# Minibinder design against a bacterial response regulator

The target is a bacterial response regulator, or possibly one domain of it.

Target sequence: MITRAIEILLVEDNPGDARLTLEAFKEGKVINNVTVVRDGVEAMAYLRRQQPYSEAKHPDIILLDLNLPRKDGREVLAEIKSDEHLRQIPVVVLTTSTAEEDIARAYSSHANCYISKPVDLEQFLRVASSIESFWLNFVKLPHGAVDV

Starting minibinder: QKSSNELVIIIFLESDDEEEIRRNVRALYESVPGIIIKFKKKGKNSFTIIIRVPGSGITREVYIKLLRFVIRMLLQ

All structures here are computer models, and every effect on binding is predicted from them rather than measured.

## 1. V8R+R60K

Binder V8, in the first strand, forms a backbone hydrogen bond with target S116. R60, in the second helix, lies against target L20 and salt-bridges to E23. Computed binding goes up, and this variant becomes the incumbent.

R8 and K60 preserve those interactions, while binder F12 shifts its packing from target N112 to Y114. Backbone pairing can tolerate a new side chain and lysine retains the positive charge, but neither fact explains the gain.

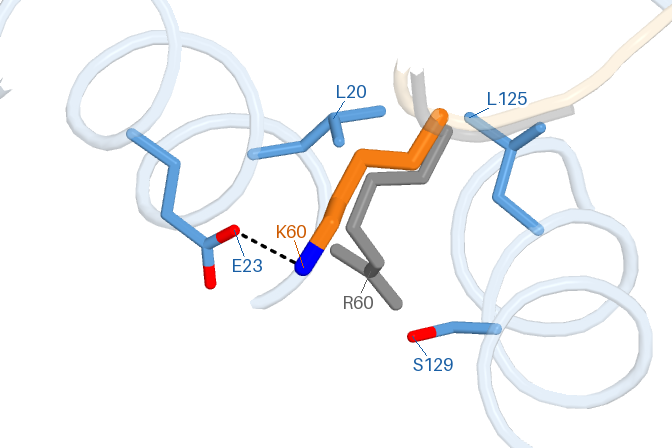
R60K near target L20 and E23, with the old side chain in gray, the new one in orange and target residues in blue. Only one of the repeated predictions is pictured each time, with dashes for its possible hydrogen bonds; the text counts only contacts that most of the models share.

## 2. K2S+I64V+L74E

Binder K2 grazes target T98, I64 rests on A24, and L74 sits against I61, P90 and N112. The variant scores far below the incumbent and is dropped.

S2 has no stable contact, V64 still meets target A24, and E74 loses P90. A carboxylate in this largely nonpolar patch is the likeliest cost, though it is not tested alone.

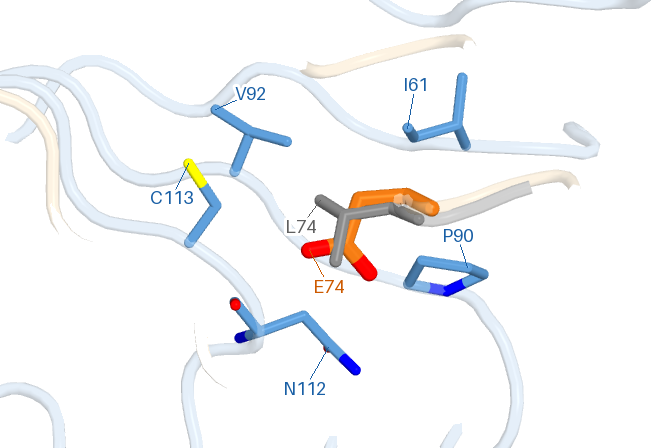
L74E beside target I61, P90 and N112.

## 3. L7E+K60R+L74I

In the binder's first strand, L7 leans on target K117. K60 pairs with target E23, and L74 covers I61, P90 and N112. Predicted binding is much weaker, so the incumbent stays.

The variant has no reliable docked model. Arginine at 60 was compatible with the starting interface, so suspicion falls more on the charge at 7 or the changed branching at 74.

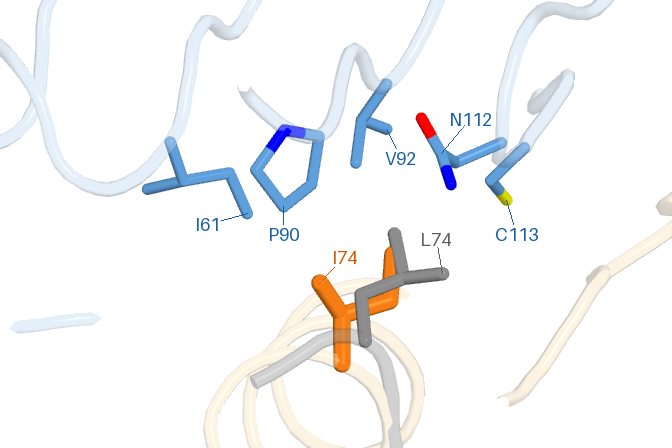
L74I with target I61, P90 and N112.

## 4. N5I+K60R+V70N

Binder N5 makes no lasting contact, K60 meets target L20 and E23, and helix residue V70 touches V92 and C113. Computed binding drops sharply, and the edits are discarded.

I5 reaches target P118, R60 keeps the salt bridge but leaves L20, and N70 loses V92. An amide probably suits that hydrophobic surface less well than valine.

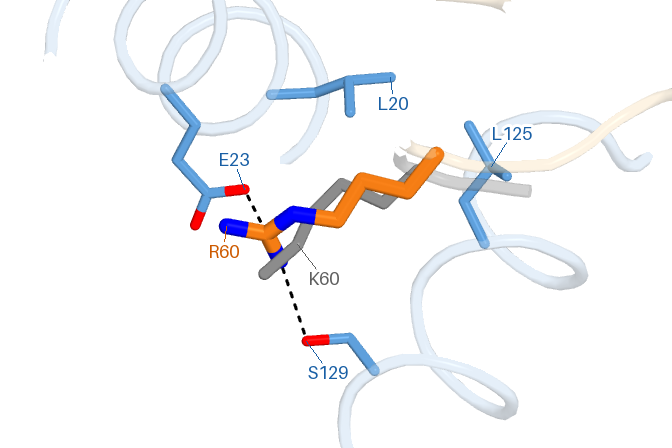
K60R near target L20 and E23.

## 5. I11R+L75D

Binder I11 brushes target N112 and C113, while L75, at the helix's end, nestles against I6, D60 and I61. Together the edits are predicted to be very harmful, and neither is kept.

No dependable binding mode emerges. Aspartate would bring negative charge next to target D60 and remove nonpolar cover from two isoleucines, though R11 may also contribute.

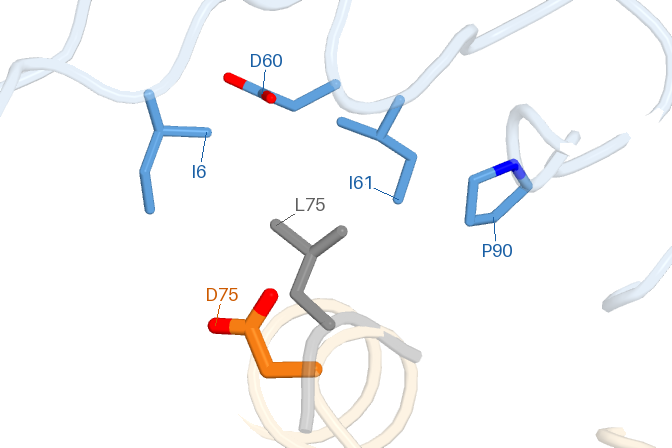
L75D overlaid on the incumbent's pose, near target I6, D60 and I61.

## 6. L7E+K60H

Binder L7 contacts target K117, and K60 spans L20 and E23. The variant scores far below the incumbent, which stands.

Its placement on the target is uncertain. Histidine, shorter and mostly neutral, is probably a poor partner for target E23. Both variants with E7 fare badly, hinting that a possible charge pair with target K117 cannot replace leucine's packing.

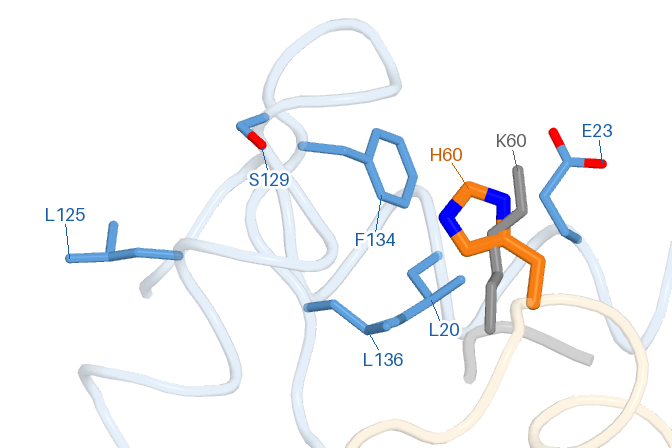
K60H beside target L20 and E23.

## 7. I9R+I11F+L74F

Binder I9, in the first strand, rests on target I115. I11 skims target N112 and C113, and L74 meets I61, P90 and N112. This variant is predicted to bind far more weakly and is set aside.

The model cannot place it with confidence. Arginine may disrupt the isoleucine pairing, or the aromatic rings may crowd the interface.

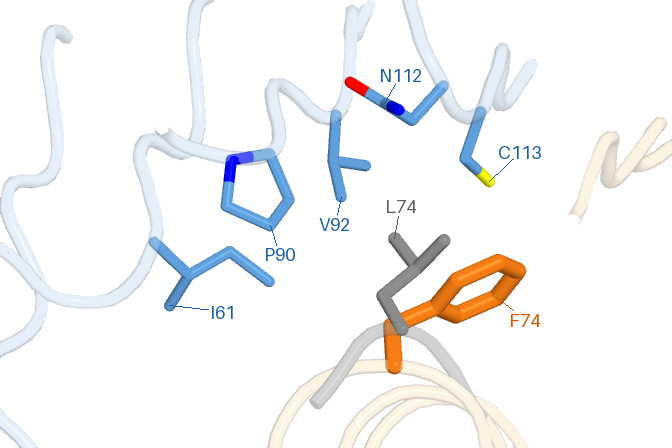
L74F superimposed on the incumbent's pose, with target I61, P90 and N112.

## 8. R8Q+I9P

Binder R8 bonds to target S116 through the backbone, and I9 lies on I115. Computed binding falls steeply, leaving the incumbent in place.

The binder shifts: Q8 loses the backbone bond, P9 only grazes target Y114, and K60's salt bridge to target E23 breaks. Proline lacks a backbone NH and probably distorts the pairing strand.

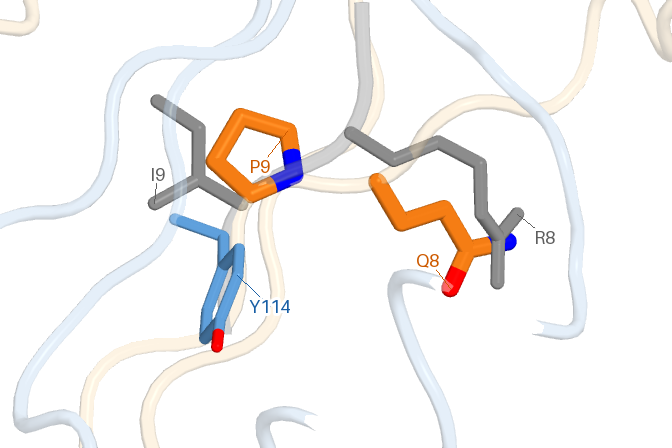
R8Q+I9P near target Y114, with the old binder laid onto the new pose.

## 9. E6M+I9K+L75K

Binder loop residue E6 lightly touches target S116 and P118. I9 sits on target I115, and L75 on I6, D60 and I61. Predicted binding is far weaker, and nothing carries forward.

No convincing complex is modelled. Two hydrophobic contact residues become charged at once, a plausible cause even though K75 might have paired with target D60.

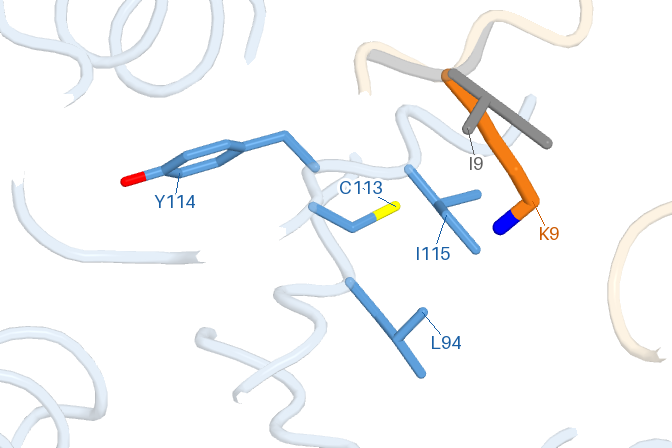
I9K overlaid on the incumbent's pose, near target Y114 and I115.

## 10. K2F+L7Q+F12L

Binder K2 just reaches target T98, and L7 rests on K117. F12 stacks against target Y114 and bonds to N112's backbone. The variant scores well below the incumbent, a large loss, and is rejected.

In a shifted pose, F2 has no regular partner, Q7 bonds to target S116's backbone, and L12 keeps its backbone bond but packs against Y107. Binder I58 and Y63 lose target F124 and L121, respectively, which may outweigh the added hydrogen bond.

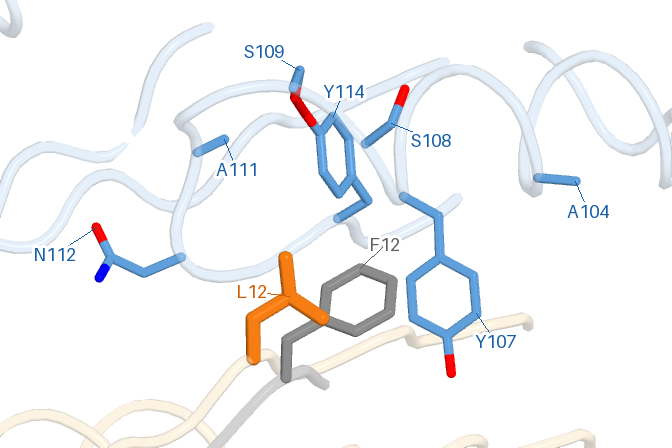
F12L among target Y107, N112 and Y114.

## 11. Y63R+R68N

On the binder's second helix, Y63 lies across target L20 and L121, and R68 hydrogen-bonds to A24's backbone. Computed binding goes down a long way, so both original residues stay.

There is no trustworthy pose to inspect. Arginine probably covers the leucines less well than a ring, and asparagine may be too short to reach target A24.

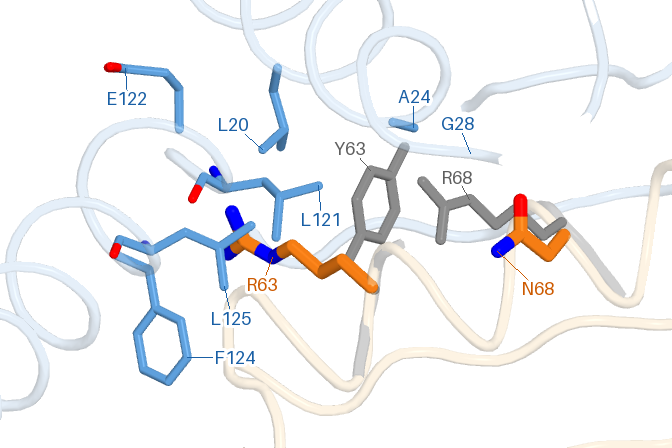
Y63R+R68N laid onto the incumbent's pose, near target L20, A24 and L121.

## 12. S4Y+L7W

Binder loop residue S4 skims target P118 and V119, and L7 touches K117. The pair is predicted to be harmful and is not adopted.

Y4 finds no consistent contact, while W7 moves onto target P118 and L121. Tryptophan may be too bulky here, although the contacts do not clearly explain the loss.

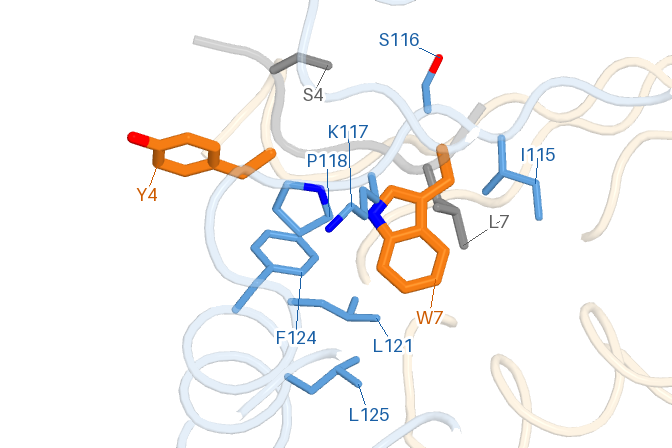
S4Y+L7W near target K117, P118 and L121.

## 13. I10H+I71W

Binder I10 touches target R105 and pairs with Y114's backbone, while helix residue I71 sits on F25. Predicted binding is weaker, and the incumbent holds.

H10 keeps only the backbone bond. W71 reaches target F25, I61 and L63, but binder L75 loses target I6. The large ring may displace its neighbour, and the lost packing at 10 could also matter.

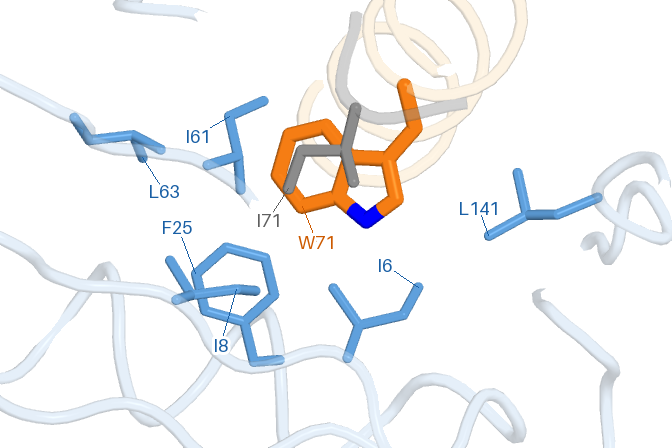
I71W among target F25, I61 and L63.

## 14. Q1S+S3P+I71V

Binder Q1 and S3, in the N-terminal loop, have no persistent contacts, and I71 rests against target F25. The variant scores above the incumbent and replaces it.

S1 and P3 remain unengaged. V71 touches target F25 and I61, and binder K60 and I64 gain packing on target E23. A smaller side chain may let the helix settle closer, consistent with the tryptophan result, but the loop edits could contribute.

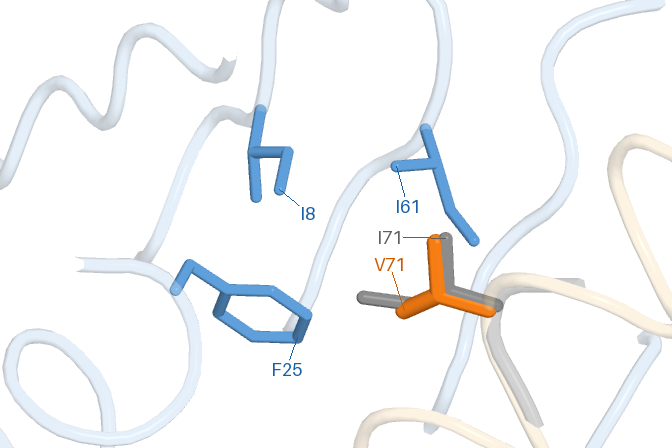
I71V beside target F25 and I61.

## 15. L7Q+R8P

Binder L7 lies against target K117, and R8 pairs with S116's backbone. Computed binding plunges, and the new incumbent remains.

The binder repositions, with Q7 grazing target T98 and P8 disengaged. Binder I9 loses target I115, and I10 loses its backbone bond to target Y114. Proline again appears to undo the strand pairing, though Q7 also featured in an earlier shifted pose.

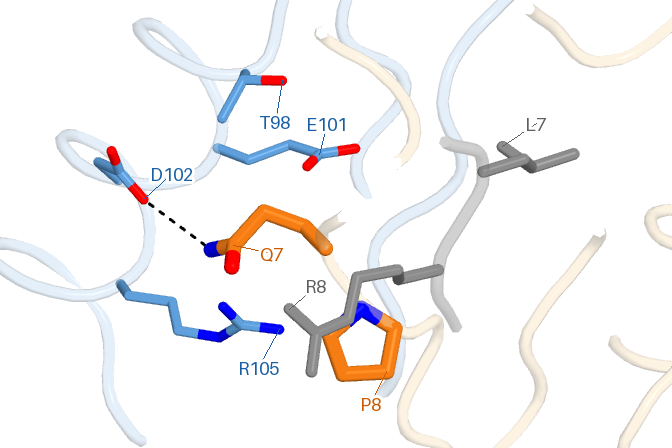
L7Q+R8P near target T98, E101 and R105, with the old binder laid onto the new pose.

## 16. L7I+I50T

Binder L7 contacts target K117, while I50, in the third strand, has no stable target contact. This variant is predicted to bind more tightly and becomes the incumbent.

I7 lightly touches target I115 through P118, and T50 stays off the interface. Binder S1 gains a hydrogen bond to target S97, S4 a backbone bond to T96, and Y63 packing on K117. Isoleucine's preference for strands may help position the adjoining loop, but its effect cannot be separated from T50's.

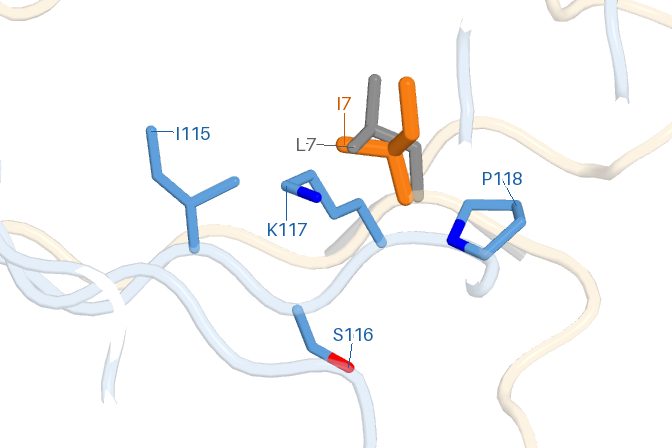
L7I alongside target I115, S116, K117 and P118.

## What this target wants

The best design overall is variant 16, which carries Q1S+S3P+L7I+V8R+I50T+R60K+I71V. It has a confidently modelled interface and scores far above the start.

Final sequence: SKPSNEIRIIIFLESDDEEEIRRNVRALYESVPGIIIKFKKKGKNSFTITIRVPGSGITKEVYIKLLRFVVRMLLQ

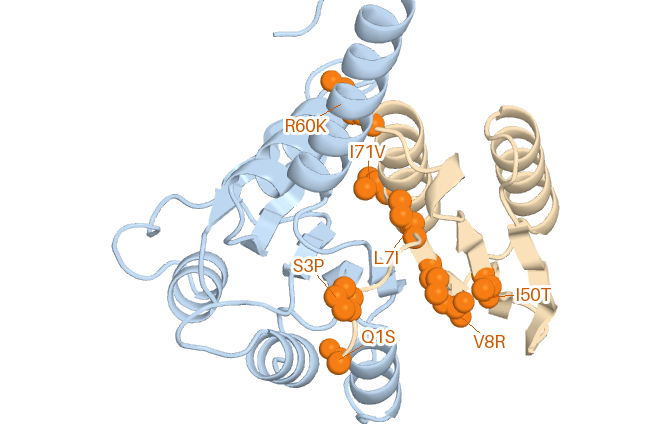
The final complex, with the target in pale blue, the binder in pale orange and side chains changed from the start as orange spheres.

The predictions favor an unbroken binder strand whose positions 8, 10 and 12 pair with the backbone of target S116, Y114 and N112. Its side chains are best kept nonpolar at 7, 9, 10 and 12, with I9 on target I115 and F12 on Y114. Position 8 accepts valine or arginine.

On the helix, they favor lysine at 60 for target E23, tyrosine at 63 for L20 and L121, and arginine at 68 for the backbone of A24 and E27. Aliphatic residues fill out the interface: binder I64 and L67 around target A24, V70 on V92 and C113, V71 on F25, and L74 and L75 around I61.

Because every variant combines edits, the warnings for individual positions are inferences. The predictions argue against proline in the pairing strand, charged or polar replacements at 7, 9, 70, 74 and 75, and tryptophan at 7 or 71.